A nanobody against a bacterial Rieske domain

The surface covered by this nanobody lay mostly on strands near the amino terminus of its target, a bacterial Rieske domain-containing protein. It included a short acidic helix, with another helix and a loop at its margins.

Target sequence: MIVPLCSKEDFTENSMLEIVHDGHSYLVAKVEDEFFVVDNMCSHEDSELILGCLKDKTIKCSLHGSYFDLETGEALNEPADEPIKAYKTFMKDNNICIEL

Starting nanobody: QVQLVESGGGVVQTGDSLMLSCTVSGHTSDITRMGWFRQTPRKQREFVAAIYIEFNVLIYGNSVKGRFTVSRDNAKNMVYLRMNSLKPEDTAVYFCAVLVGDDVIGISVDKYDYWGQGTQVTVSS

Predicted starting complex, target first:
Amino acid sequence: MIVPLCSKEDFTENSMLEIVHDGHSYLVAKVEDEFFVVDNMCSHEDSELILGCLKDKTIKCSLHGSYFDLETGEALNEPADEPIKAYKTFMKDNNICIEL
Amino acid sequence: QVQLVESGGGVVQTGDSLMLSCTVSGHTSDITRMGWFRQTPRKQREFVAAIYIEFNVLIYGNSVKGRFTVSRDNAKNMVYLRMNSLKPEDTAVYFCAVLVGDDVIGISVDKYDYWGQGTQVTVSS
């Protein structure tokens, strides 16, 4: 099932939006001209990634400072040691979509 | 062709909850997104929340995240904004808006086609 989450026009330069679909919270991030979708929950603790900061193609969790790779979901430093789910993104017209 | 009427505004205290309603009438079959904006004096309208109807995708502005919930009643052509844990900073005129057609643009004021007249929400200290 292909779900359009938001328009690419909803973003400024390097920015993030939280999108809720079917009770699940997603982080949609724009870095330069690329878009990434990951789960909005840090794997280490119950902290929402939307509250963190983008740095290049990574997202920093606000609570403990772990970074995750936005393309792969990989945890890049402690204390997080498990990845977050990263979703394959694709464009349909101006919409950023994921397949669920 | 589309008419929007907001209701439910009023004066409440910090920490209170309030629910706004928007009745949407007229030619509603092509509406793709329904949402809420707010405006304080001397500022541009700020995005609050919206629903993309086809997939029930919800978008929230950062200033209201975790406190506000947007929902709709498809059978009655109504959209709701439940506002919890209200703060004085939430004091504003709240507007309902709808987007018609295939364009999936959720947060830009300039993209919404039809607007209500607004309802005042005032949150006292």
């Amino acid at each position: 099932m292909i779900v359009p989450l938001c328009s690419k026009e909803d973003f400024t330069e390097n920015s993030m939006l939280e999108i809720v679909h079917d009770g699940h919270s997603y982080l949609v991030a724009k870095v330069e001209d690329e878009f990434f979708v990951v789960d909005n929950m840090c794997s280490h603790e119950d902290s929402e990634l939307i509250l963190g900061c983008l740095k290049d193609k990574t997202i920093k969790c606000s609570l403990h400072g772990s970074y995750f790779d936005l393309e792969t979901g990989e945890a890049l430093n402690e204390p997080a040691d498990e990845p977050i789910k990263a979703y394959k993104t694709f464009m349909k017209d101006n919409n950023i979509c994921i397949e669920l | 062709q589309v008419q929007l009427v907001e209701s439910g505004g009023g004066v409440v205290q910090t920490g209170d909850s309030l629910m706004l309603s928007c009745t949407v009438s007229g030619h509603t079959s092509d509406i793709t997104r329904m949402g809420w904006f707010r405006q304080t004096p001397r500022k541009q309208r700020e995005f609050v929340a919206a629903i993309y109807i086809e997939f029930n995708v919800l978008i929230y502005g950062n200033s209201v995240k975790g406190r506000f919930t947007v929902s709709r009643d498809n059978a009655k052509n109504m959209v709701y904004l439940r506002m919890n844990s209200l703060k004085p900073e939430d004091t504003a005129v709240y507007f309902c808006a709808v987007l018609v057609g295939d364009d999936v643009i959720g947060i830009s004021v300039d993209k919404y086609d039809y607007w209500g007249q607004g309802t005042q929400v005032t949150v006292s200290s």

Numbering runs sequentially along each chain, not by an antibody scheme. Every structure and outcome here was predicted by computer, and none was measured.

At the start, the binder's CDR2 loop lay along target residues Ile19 to His21 and reached Met1, Pro4 and Leu5, while CDR3 met target Asp10. Each mutant was made from, and compared with, the best design so far, called the template.

F55H, in CDR2, made predicted binding much weaker. Binder Phe55 had rested against target Met1 and Pro4, with a backbone hydrogen bond to His21. The mutant could not be placed reliably, perhaps because histidine is too polar for this greasy patch.

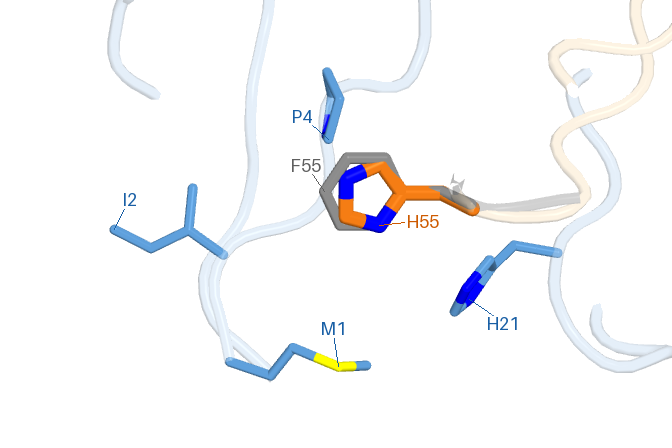
F55H near target Met1, Pro4 and His21, with the old side chain gray, the new one orange and target residues blue. Only one of the repeated predictions is pictured each time, with dashes for its possible hydrogen bonds; a bond that most other predictions lack is treated as absent in the text.

Y52N, V57A, L58F and I59R together gave a far poorer predicted binder. The original CDR2 side chains had covered target Pro4, Leu5, His21, Val20 and Ile19. No dependable binding position emerged, and although lost nonpolar contact was a plausible cause, no single change could be blamed.

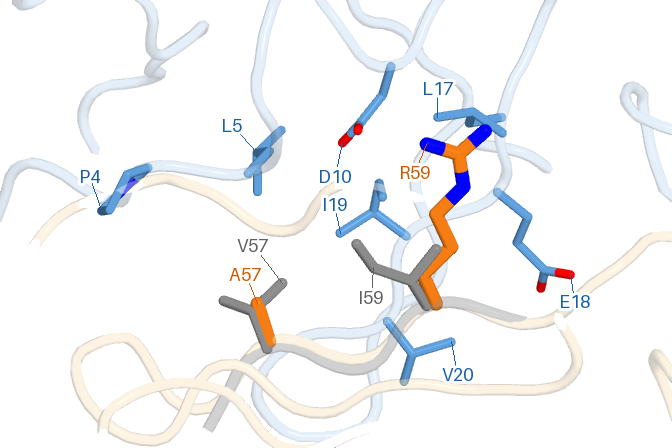
V57A and I59R, overlaid on the template's pose, near target Leu5, Ile19 and Val20.

V104D, in CDR3, was predicted to be helpful and became the template. The valine had only grazed target Ser7 and Asn95, whereas the aspartate sat close to target Glu9. Like charges normally repel, so the contacts did not explain the gain.

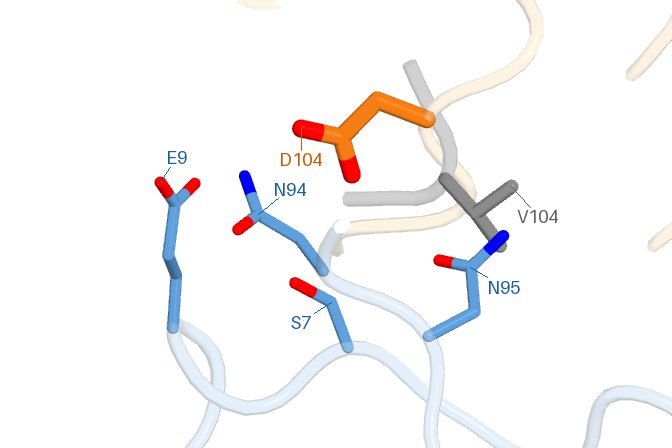
V104D beside target Ser7, Glu9 and Asn95.

With V57M, predicted affinity was much lower. Binder Val57 had nestled against target Leu5 and His21, and methionine left the complex poorly defined. The site probably lacked room for a longer side chain.

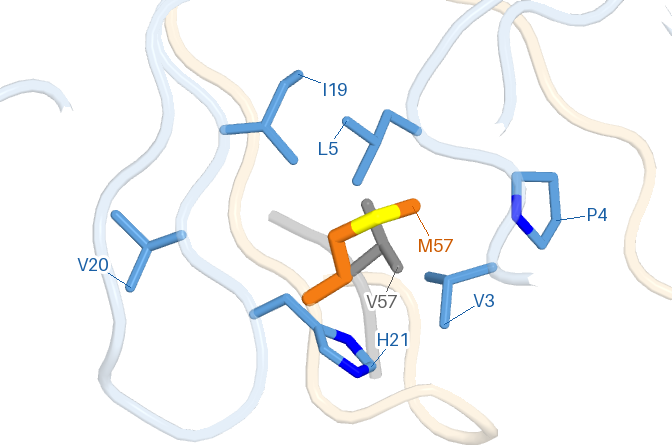
V57M among target Leu5, Ile19 and His21.

G106S was predicted to be harmless but no improvement, so it was not kept. The CDR3 glycine had brushed target Ser7 and Asp10, and serine added a hydrogen bond to Asp10. Such a bond may do little more than replace one made with water.

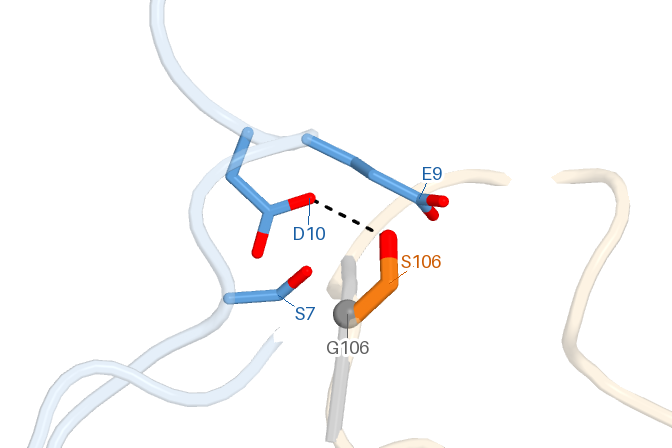
G106S near target Ser7, Glu9 and Asp10.

The mutant with Y52R, L58T, I59L and I107V was predicted to bind more weakly. Binder Arg52 hydrogen-bonded to target Asn95 and the Pro4 backbone, Arg33 gained a salt bridge to target Asp10, and Leu59 and Val107 preserved their predecessors' contacts. However, binder Thr58 kept only the backbone bond to target Val20, and Ile105 came away from target Pro4 and Cys6. The new polar contacts apparently did not repay the lost packing.

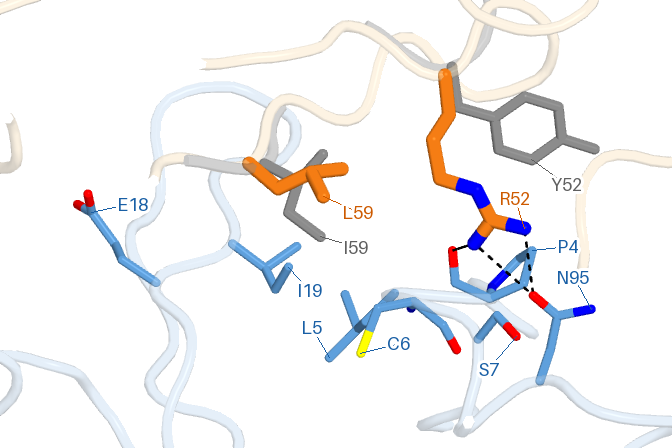
I59L and Y52R near target Pro4, Cys6, Ile19 and Asn95.

Combining Y52W, V57Y, L58F and K111D was predicted to be very harmful. Larger rings replaced the residues facing target Pro4, Leu5 and Val20, and binder Lys111, which had formed a salt bridge with target Glu9, became acidic. Crowding or repulsion could explain why no clear complex was found.

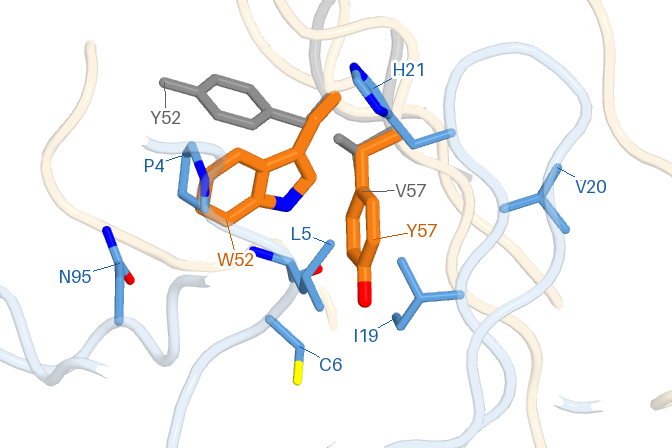
V57Y and Y52W, overlaid on the template's pose, near target Pro4, Leu5 and His21.

For I59F, D103H, I105Y and I107N, predicted binding was far weaker, with an uncertain placement. Binder Asp103 had made little contact, but the isoleucines had covered target Ile19 (from 59), Pro4, Cys6 and Asn95 (from 105), and Asp10 (from 107). Rings may have fitted poorly where branched side chains had sat.

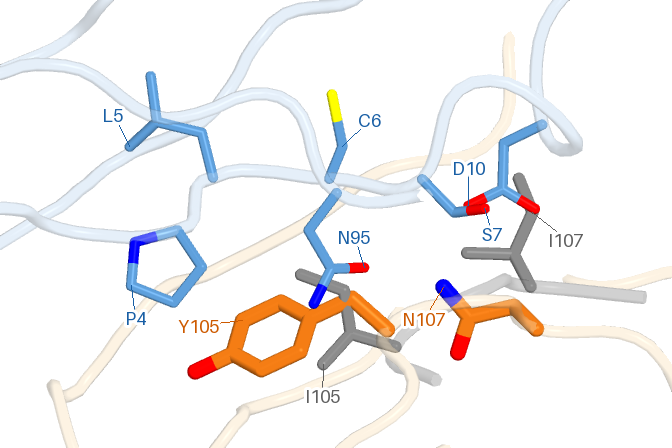
I105Y and I107N near target Pro4, Cys6, Asp10 and Asn95.

F55I, V57L, I105T and G106N also made a much poorer predicted binder. The first three altered the nonpolar cover over target Pro4, Leu5 and Cys6, while the last added bulk near Asp10. The binder found no convincing position, suggesting that shape mattered as well as greasiness.

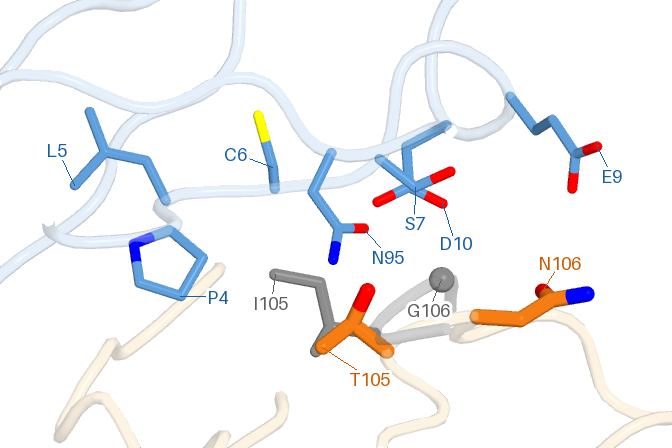
I105T and G106N, overlaid on the template's pose, near target Pro4, Cys6 and Asp10.

V57T lowered predicted affinity. Threonine resembles valine in shape, but it traded packing against target Leu5 and His21 for a hydrogen bond to His21. Binder Asn56 gained bonds to target Asp22, while Tyr52 lost target Pro4 and Lys111 lost its salt bridge. Taken with V57M, this suggested that position 57 needed to be both small and nonpolar.

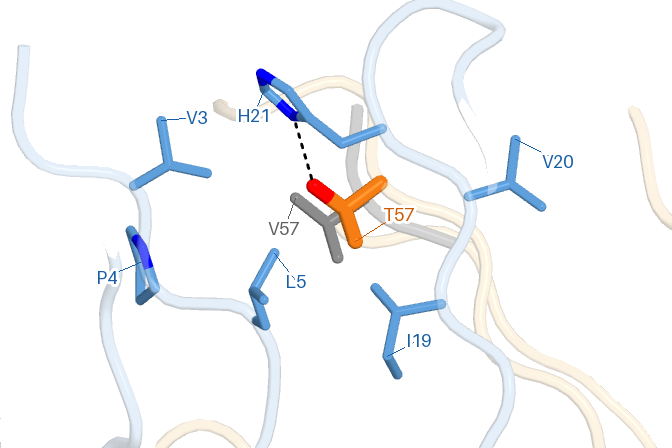
V57T among target Leu5, Val20 and His21.

A mutant carrying F55V, D104E, G106N and I107Y was predicted to bind far more weakly. It removed the ring over target Pro4 and enlarged the CDR3 residues near target Glu9 and Asp10. With no trustworthy model of the complex, these effects could not be separated.

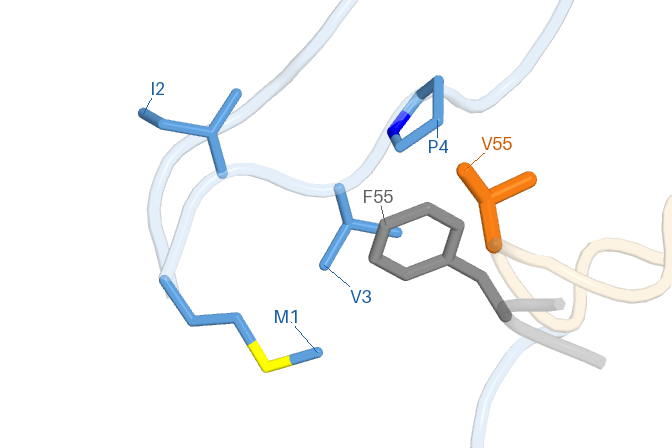
F55V, overlaid on the template's pose, near target Met1, Val3 and Pro4.

The set I59Y, D103Y, D104R and I105N was predicted to be strongly harmful. Arginine might have complemented target Glu9, but the isoleucines against target Ile19, Pro4 and Cys6 were lost too. The placement was unreliable, so the charge reversal could not be judged separately.

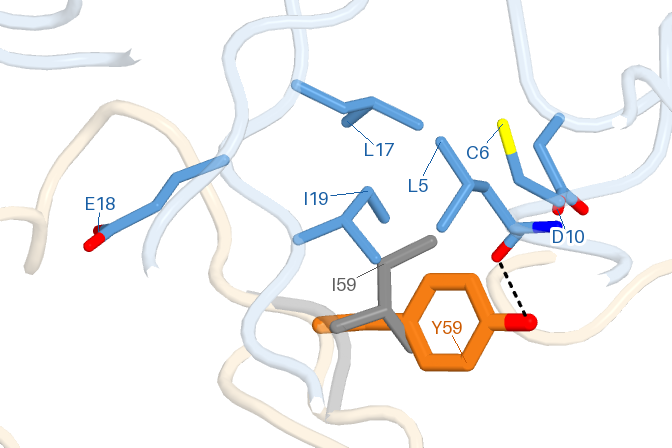
I59Y near target Leu17, Glu18 and Ile19.

F55Y, G106S, I107V and Y112F made predicted binding stronger, and all were carried forward. Binder Tyr55 retained the contact with target Pro4 and the backbone bond to His21. Ser106 bonded to target Asp10, Val107 held the same contacts as isoleucine, and position 112 still had no lasting contact. Binder Ile105 now also reached target Leu5. G106S alone had been neutral, so the other changes probably contributed, though none was isolated.

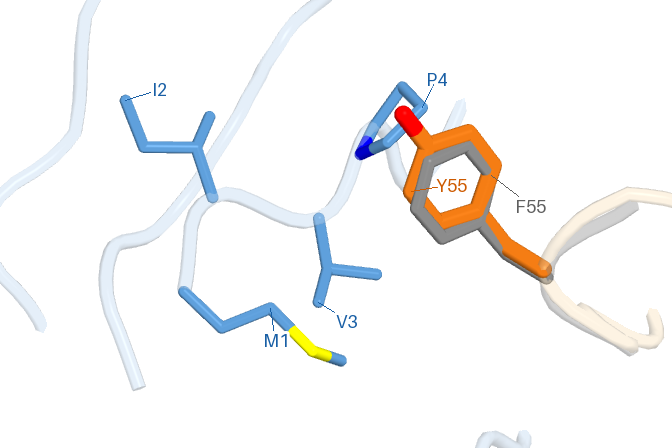
F55Y near target Met1, Val3 and Pro4.

Predicted affinity was far lower with L58W, I59Y, D103Q and I105S, and the binder's position became doubtful. Rings replaced the side chains against target Val20 and Ile19. Binder Asp103 and Ile105 had both made backbone bonds to target Asn95, and serine was probably too small to cover target Pro4 through Ser7 as isoleucine had.

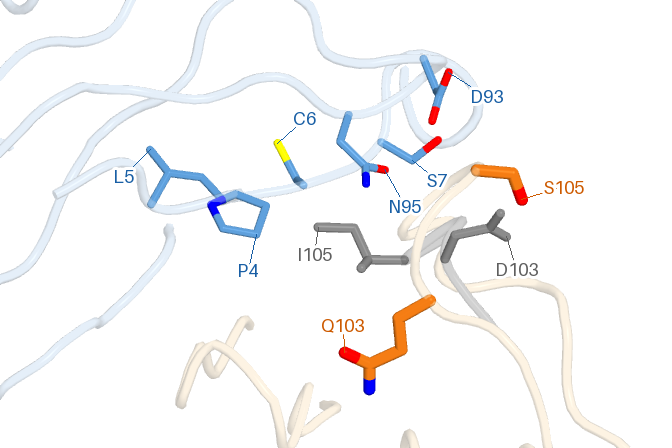
I105S and D103Q, overlaid on the template's pose, near target Pro4, Cys6, Asp93 and Asn95.

Y52E, L99A, S108K and D110E produced a much better predicted binder, which became the template. Binder Ser108 had scarcely reached target Asp10, whereas lysine lay against target Glu9 and formed a salt bridge with it. Positions 99 and 110 made no lasting contact before or after, Glu52 gave up target Pro4, and Ile105 lost target Leu5. The salt bridge was the likeliest explanation, but S108K was never tested alone.

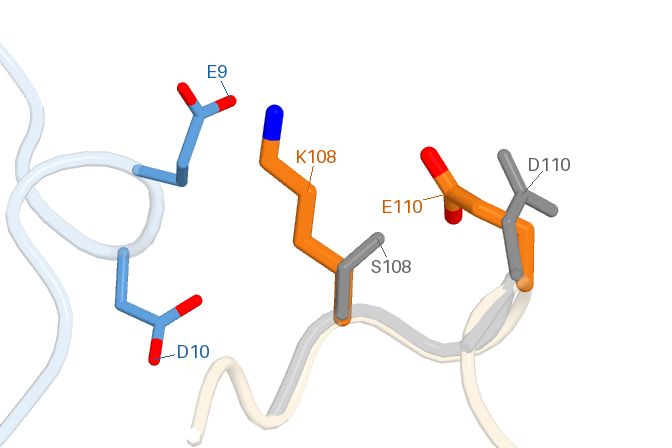
S108K and D110E near target Glu9 and Asp10.

Y55A, L58N, V107I and K108P were together predicted to be very harmful, leaving no well-defined complex. Position 107 merely regained its original residue. The other changes removed the ring over target Met1, Val3 and Pro4, the leucine against Val20 and the lysine paired with Glu9, and any of these losses could have mattered.

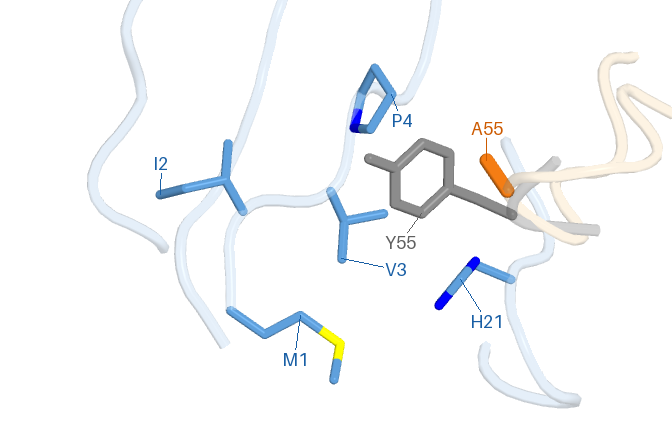
Y55A near target Met1, Val3, Pro4 and His21.

With L58I, I59M, I105H and S106N, the nanobody was predicted to bind much more weakly. The CDR2 changes reshaped the side chains against target Val20 and Ile19, histidine brought a polar ring to Pro4 and Cys6, and asparagine replaced the serine bonded to Asp10. The placement was too uncertain to show which change was responsible.

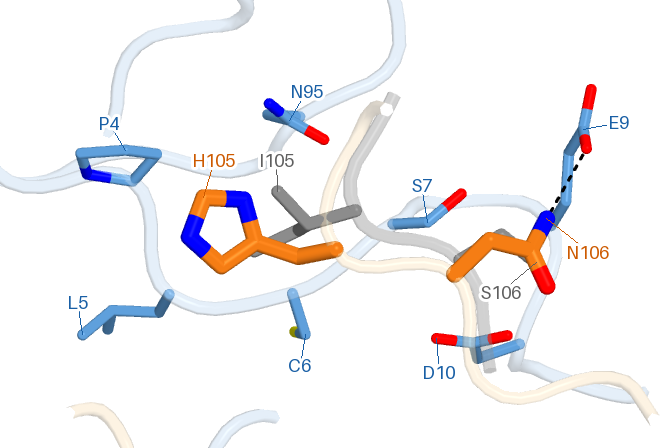
I105H and S106N near target Pro4, Cys6 and Asp10.

The best design carried Y52E, F55Y, L99A, V104D, G106S, I107V, S108K, D110E and Y112F. Its predicted binding was far stronger than that of the starting nanobody, and its interface was modelled with confidence.

Final nanobody: QVQLVESGGGVVQTGDSLMLSCTVSGHTSDITRMGWFRQTPRKQREFVAAIEIEYNVLIYGNSVKGRFTVSRDNAKNMVYLRMNSLKPEDTAVYFCAVAVGDDDISVKVEKFDYWGQGTQVTVSS

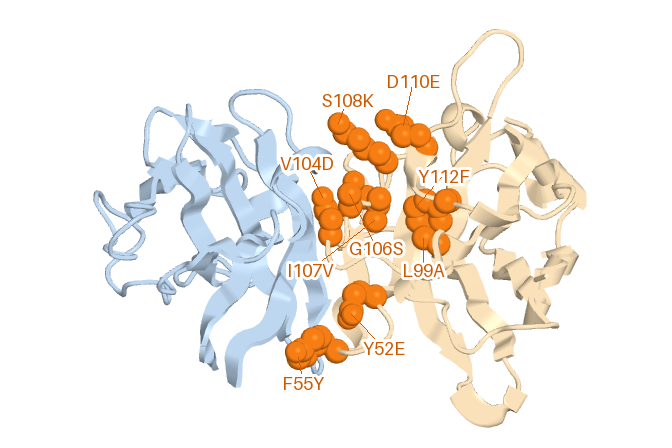
The final complex, with the target pale blue, the binder pale orange and side chains that differ from the start as orange spheres.

Against this target, the predictions favored a closely fitted nonpolar center. In CDR2, that meant phenylalanine or tyrosine at 55 over target Pro4, valine at 57 against Leu5 and His21, and Leu58 and Ile59 against Val20 and Ile19. Backbone bonds from binder Leu58 and Tyr60 to target Val20 and Glu18 secured this edge. In CDR3, they favored Ile105 over target Pro4, Cys6 and Asn95, bordered by polar contacts: Asp104 to target Ser7 and Asn94, Ser106 and the Val107 backbone to Asp10, and Lys108 to Glu9.

The predictions disfavored histidine at 55, a longer or polar side chain at 57, and trading nonpolar packing for hydrogen bonds. Every mutant that altered 58, 59 or 105 also fared worse, although those positions were only ever changed alongside others.